# Nanobody replacements against a plasmid stabilization protein from Opitutae

The target is a plasmid stabilization protein from Opitutae.

Target sequence: MKVEYHKSFERDLRRVRDQNLLDRVEAVLVELEGSEVLDSIANIKAMKGHPDYFRVRIGGFRLGFKRIGGGVRIIRFLSRGDIYRKFP

Starting nanobody, numbered sequentially along the chain: QVQLVESGGGLVQAGGSLRLSCAASGSISILGVMGWYRQAPGKERELVAAITFIGDTDYADSVKGRFTISRDNAKNTVYLQMNSLKPEDTAVYYCNFAKYGDYYGGTPGDTYWGKGTPVTVSS

In silico complex, binder last:
Amino acid sequence: MKVEYHKSFERDLRRVRDQNLLDRVEAVLVELEGSEVLDSIANIKAMKGHPDYFRVRIGGFRLGFKRIGGGVRIIRFLSRGDIYRKFP
Amino acid sequence: QVQLVESGGGLVQAGGSLRLSCAASGSISILGVMGWYRQAPGKERELVAAITFIGDTDYADSVKGRFTISRDNAKNTVYLQMNSLKPEDTAVYYCNFAKYGDYYGGTPGDTYWGKGTPVTVSS
């Protein structure tokens, strides 16, 4: 599926110091790009009360994105606590 | 591993244009910054233009308004359109890819360089 990126995602990634965590983020992005449906994505959940918004668990962090026509827009990469306060 | 191959350099008269291309091979990480640097004889290598994976750009003051960087993620390729070329633009132009990462907190962010493509602007 098509993967788009919001500027806030790039900003979040610049704060990540752990290369292993960045590699895991990239693996999820590759999985999204190679998939036709979201329900095949490991560790995915819909954001409660937001039917087009999803998150993927990556360790103590969450990759937050929005379903769009033909794909997804990646918006945030935040800690577990922060994602539920700041995302969507 | 990432390999960067530049093309499009050459000899051009002042006021002319060139388009540089840099193709990244293999399984390139998308989480980083691609860019163009240049080095004239006897000078330090300097940033010319950079573009993030989301398309945000940065330019050296000396090339603003004349050079345009762009990125084709589907082809893993970055371009530098150079217009209104001046003799001062004569240099070897290098493609660069810098992964995000922390030199002190884990595996450092990898930096990759092309071999360079020479550009000569004659007066």

All structures and outcomes here come from comparing computed predictions, and none was measured.

## CDR1 and CDR2 against the target's helices

With the binder replacements L31V/I54V, the modelled interface deteriorated relative to the starting design, which remained the reference (the best design so far). L31 in CDR1 had rested against target L13, L22, V25 and E26, and I54 in CDR2 against target Y5, K7 and E10. Afterwards the nanobody could not be placed reliably. Each valine is one carbon smaller and may have left a gap, but the pair could not show which mattered.

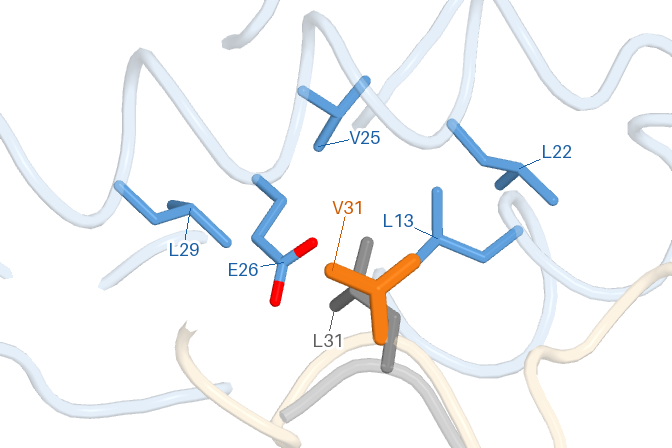
L31V near target L13, L22, V25, E26 and L29, with the old side chain in gray, the new one in orange and target residues in blue. These views use one predicted model apiece and draw its polar contacts as dashes; only those that persist from model to model count as bonds in the text.

L31G also made the modelled interface deteriorate, and was dropped. Glycine removed the entire side chain from that largely hydrophobic patch, and again no dependable pose emerged. This suggested that binder position 31 served as a nonpolar anchor.

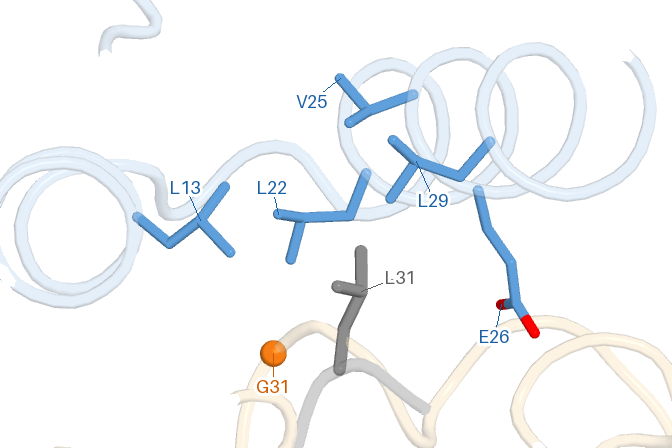
L31G beside target L13, L22, V25, E26 and L29.

## Along CDR3

D102E left the modelled interface essentially unchanged, so the reference stayed. Neither acid made lasting contact with the target from this CDR3 position, and the extra methylene apparently brought no partner within reach.

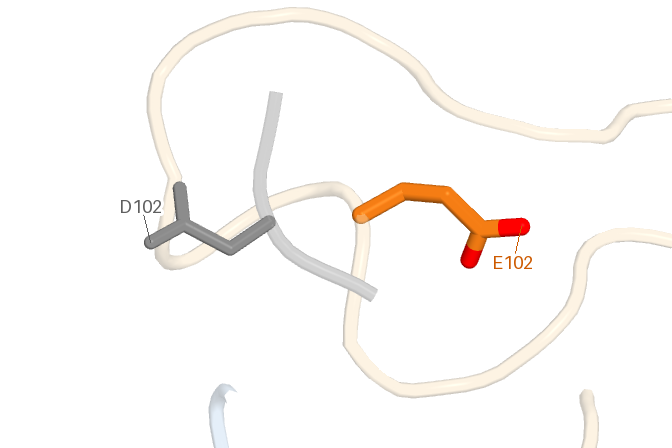
D102E, with no target residue near enough to draw.

For G105E, the modelled interface held steady, and the candidate was not kept. Adding a charged side chain in place of glycine can alter a loop considerably, but neither residue engaged the target consistently.

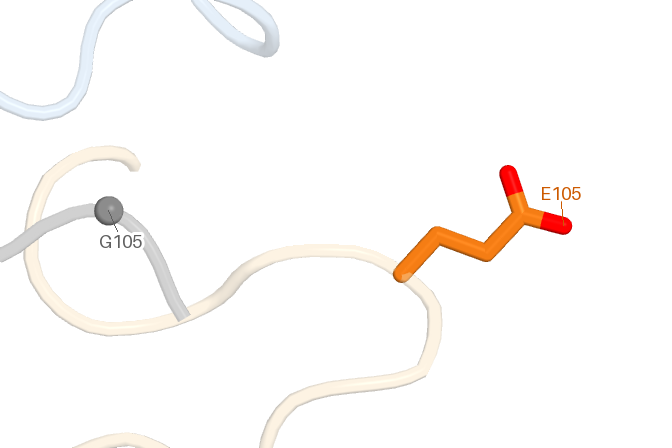
G105E, with no target residue close by.

G109L made no real difference to the modelled interface and was set aside. Like the glycine, the leucine found no stable partner. Elsewhere, binder L31 met target F9, binder K99 met target Q19, and binder D56 formed a salt bridge with target R14, yet these additions brought no net gain.

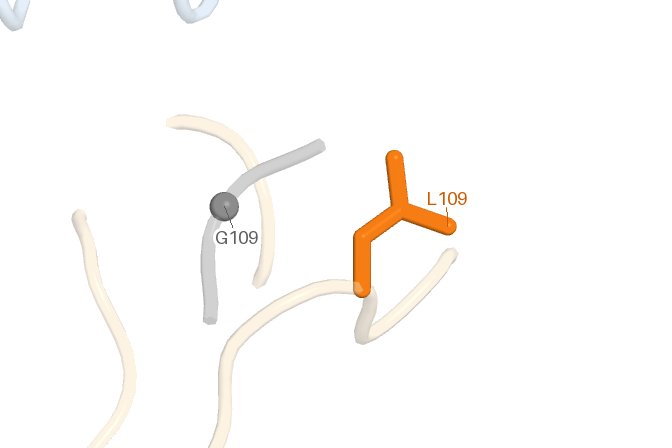
G109L, with no target residue in drawing range.

## CDR1 and CDR3 around the helical face

Under I30W/D102V, the modelled interface stayed about level, and the starting design remained the reference. Binder position 30 lost its packing against target Y5 but kept its backbone hydrogen bond to target E26. V102 only grazed target Q19, while binder K99 and Y104 gained packing against target Q19 and R14, respectively. Gains and losses may have cancelled.

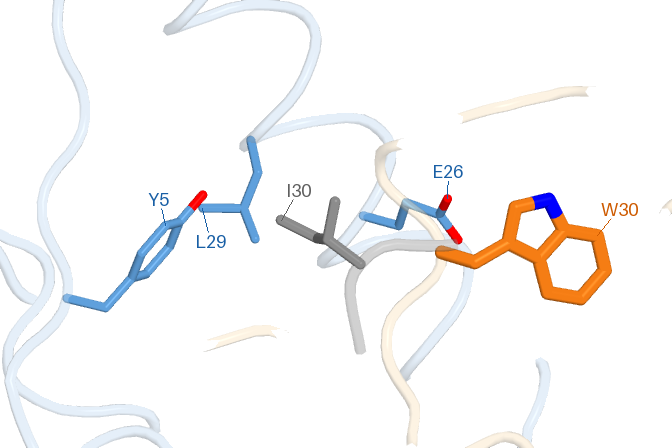
I30W near target Y5, E26 and L29.

Y100F improved the modelled interface, and this candidate became the reference. The CDR3 tyrosine had hydrogen-bonded to target E10 and lain against E10, L13, R14 and L22. Phenylalanine gave up that bond and the L22 contact but retained the rest. Meanwhile, binder T52 gained a hydrogen bond to E10, and target R14 gained a salt bridge from binder D56 and a hydrogen bond from binder Y104. Removing the hydroxyl plausibly let these polar groups find better partners while preserving nonpolar packing.

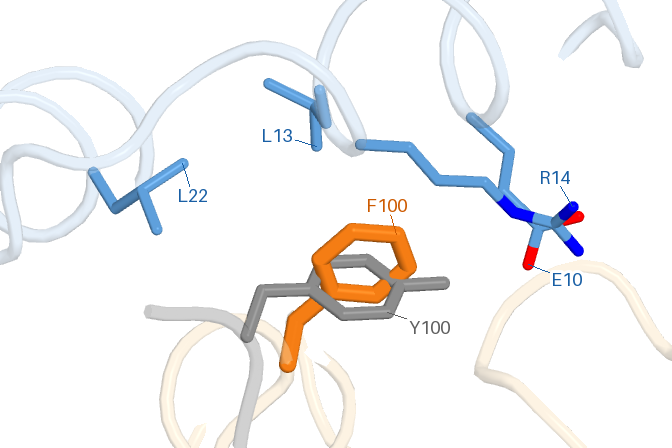
Y100F among target E10, L13, R14 and L22.

With I30W alone on the new reference, the modelled interface deteriorated, so isoleucine stayed. The backbone bond and packing at target E26 survived, but the larger side chain touched target E33 instead of V30, and the salt bridge from binder D56 to target R14 disappeared. Trading a hydrophobic neighbor for a charged one may have cost something. The earlier neutral result had involved both a different background and a second replacement, so the effect of tryptophan appeared to depend on context.

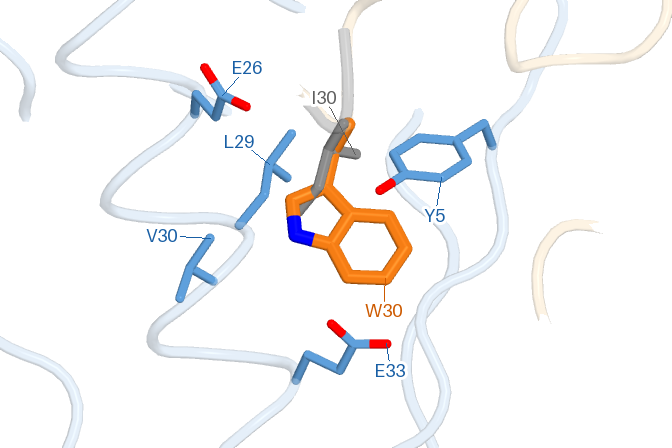
I30W with target Y5, E26, L29, V30 and E33.

After F100I, the modelled interface was much the same, and phenylalanine was retained. Isoleucine still pressed against target E10 and L13 but no longer reached R14, while binder Y104 picked up a hydrogen bond to E10. A substantial nonpolar side chain seemed sufficient here, with or without a ring.

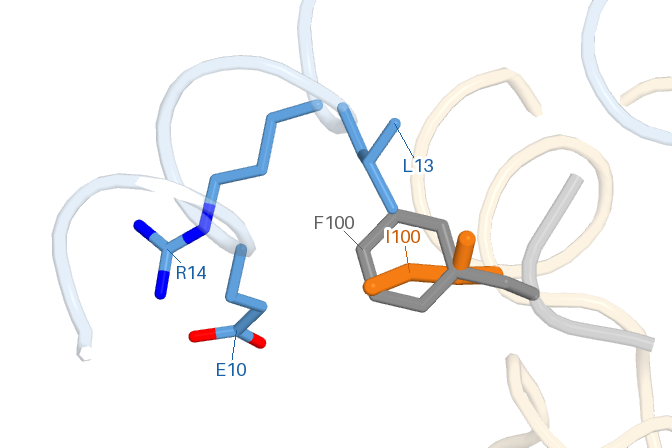
F100I beside target E10, L13 and R14.

## The aromatic residues and the CDR3 flank

The modelled interface deteriorated sharply with F53R/F100G, which was discarded. Binder F53 in CDR2 had covered target Y5, F9 and L13, and F100 had covered E10, L13 and R14. With both replaced, no trustworthy pose was found. Putting a charge against a hydrophobic patch and deleting a nearby ring were both plausible causes, and their shares could not be separated.

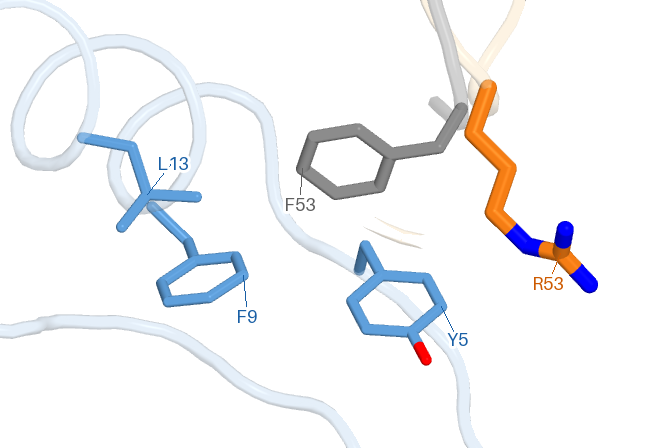
F53R facing target Y5, F9 and L13.

D110G had no appreciable effect on the modelled interface and was not adopted at this point. Neither residue at this CDR3 position held a contact with the target, so the negative charge appeared dispensable.

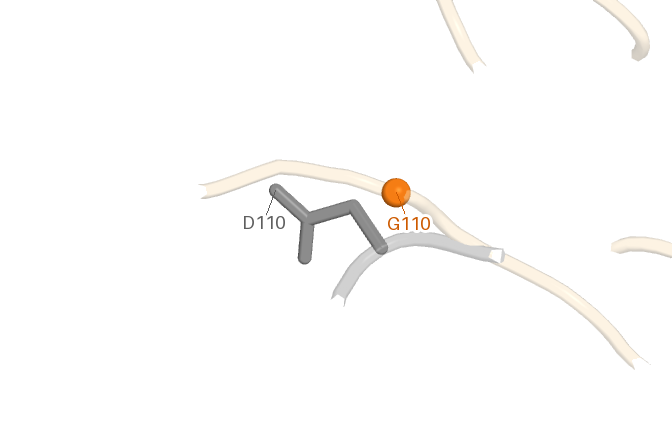
D110G, with no target residue near enough to show.

Y104P caused the modelled interface to deteriorate, leaving the reference as it was. The CDR3 tyrosine had both hydrogen-bonded to target R14 and stacked against it, whereas proline made no lasting contact. The bridge from binder D56 to R14 went as well. Tyrosine suits arginine by offering a flat ring and a polar tip. Proline has neither and may also have constrained the loop.

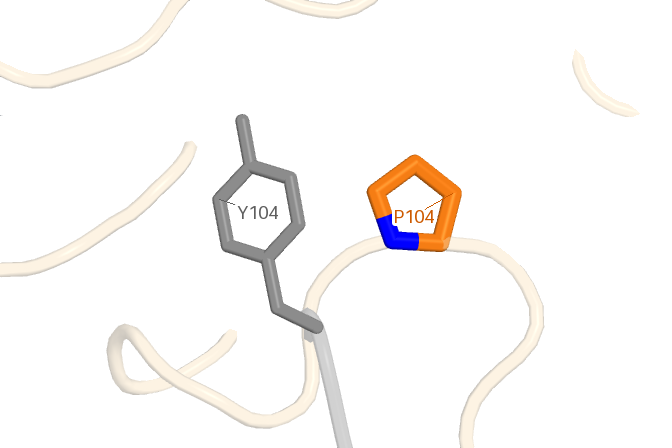
Y104P, with the old binder overlaid on the new pose and no target residue drawn.

The candidate L31I/Y104D was passed over because the modelled interface deteriorated. Binder I31 kept leucine's contacts with target L13, E26 and L29 and added V25. D104, despite its complementary charge, did not engage target R14, and the D56 bridge was again lost. Together with the proline result, this pointed to the missing tyrosine as the likelier cause, although neither replacement was tested alone.

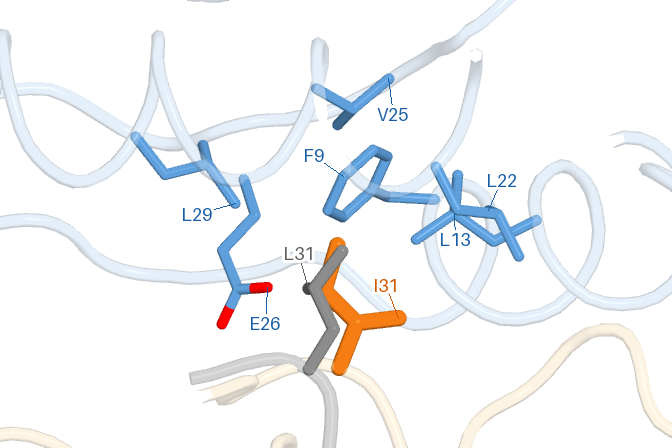
L31I among target F9, L13, L22, V25, E26 and L29.

## CDR2 beside target E10

When D56S was introduced, the modelled interface improved, making this the reference, now with Y100F/D56S. The CDR2 aspartate had bridged to target R14 but also sat close to the like charge of target E10. Serine gave up the bridge and hydrogen-bonded to E10. Turning a repulsion into a hydrogen bond apparently outweighed the lost ion pair, which also cautioned against blaming earlier setbacks on that bridge alone.

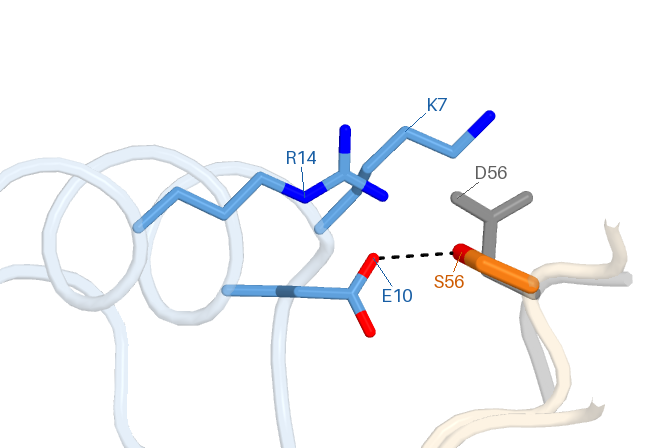
D56S near target K7, E10 and R14.

## CDR1 beside target E26

S29R/L31Y made the modelled interface deteriorate severely and was not carried forward. Binder S29 had hydrogen-bonded to target E26, which the arginine scarcely reached. Y31 left leucine's site at target L13, E26 and L29 and lay against Q19 and L22. The nanobody shifted, losing the I30 backbone bond to target E26 and the K99 salt bridge to target D23. Tyrosine may have been too bulky for the site, though the arginine could also have contributed.

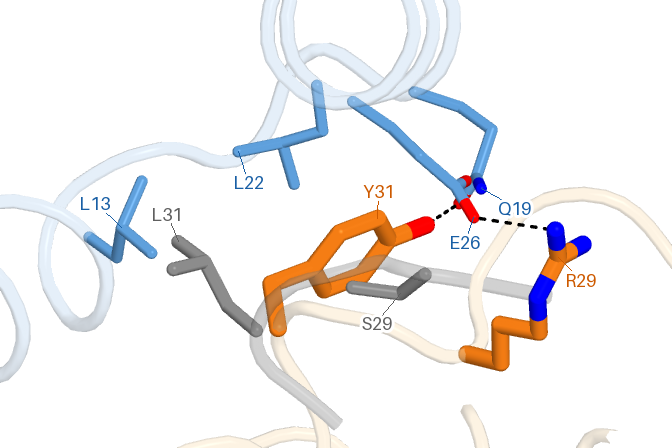
L31Y and S29R with target L13, Q19, L22 and E26, the old binder overlaid on the new pose.

With L31I/D110G, the modelled interface improved, and both replacements entered the reference. Binder I31 preserved the packing against target L13, E26 and L29, extended it to V25, and added a backbone hydrogen bond to E26. Position 110 remained out of contact. Elsewhere, binder T107 gained packing against target Q19, while the bond from S29 to target E26 and the contact of F100 with target R14 were lost. Since D110G had been neutral on an earlier reference, isoleucine's fit was the likelier source of the gain, though a joint effect remained possible.

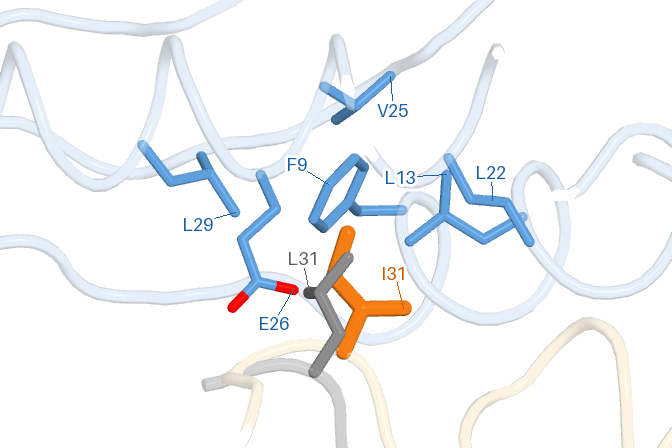
L31I surrounded by target F9, L13, L22, V25, E26 and L29.

## What this target wants from a binder

The best design overall carried L31I/D56S/Y100F/D110G. Its modelled interface was confidently predicted and had improved greatly over the start.

Final sequence: QVQLVESGGGLVQAGGSLRLSCAASGSISIIGVMGWYRQAPGKERELVAAITFIGSTDYADSVKGRFTISRDNAKNTVYLQMNSLKPEDTAVYYCNFAKFGDYYGGTPGGTYWGKGTPVTVSS

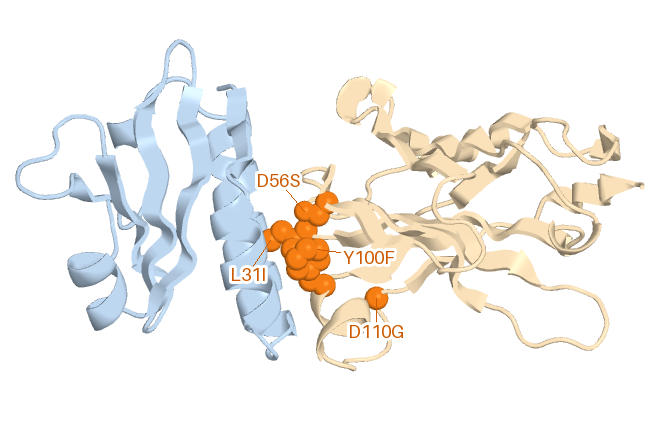
The final complex, with the target in pale blue, the binder in pale orange and side chains that differ from the start as orange spheres.

The predictions favored nonpolar coverage of target L13 and its neighbors. Binder position 31 suited a leucine-sized aliphatic residue, with isoleucine reaching target L13, V25, E26 and L29. Binder F53 covered target Y5, F9 and L13, flanked by I54 at Y5, K7 and E10. Position 100 accepted phenylalanine or isoleucine, and phenylalanine was preferred to tyrosine.

Around that core, the predictions favored neutral hydrogen-bonding side chains at binder positions 52 and 56 for target E10, and tyrosine at 104 for target R14. The backbone of binder residues 30 and 31 held target E26. Binder K99 paired with target D23 and joined G101 and T107 in contacting target Q19.

The predictions argued against glycine at binder position 31, tryptophan at 30, an acid at 56 and loss of the tyrosine at 104. Valines at 31 and 54, arginine at 29 with tyrosine at 31, and arginine at 53 with glycine at 100 were disfavored as pairs. Single replacements at 102, 105, 109 and 110, which lacked lasting target contacts, made little predicted difference.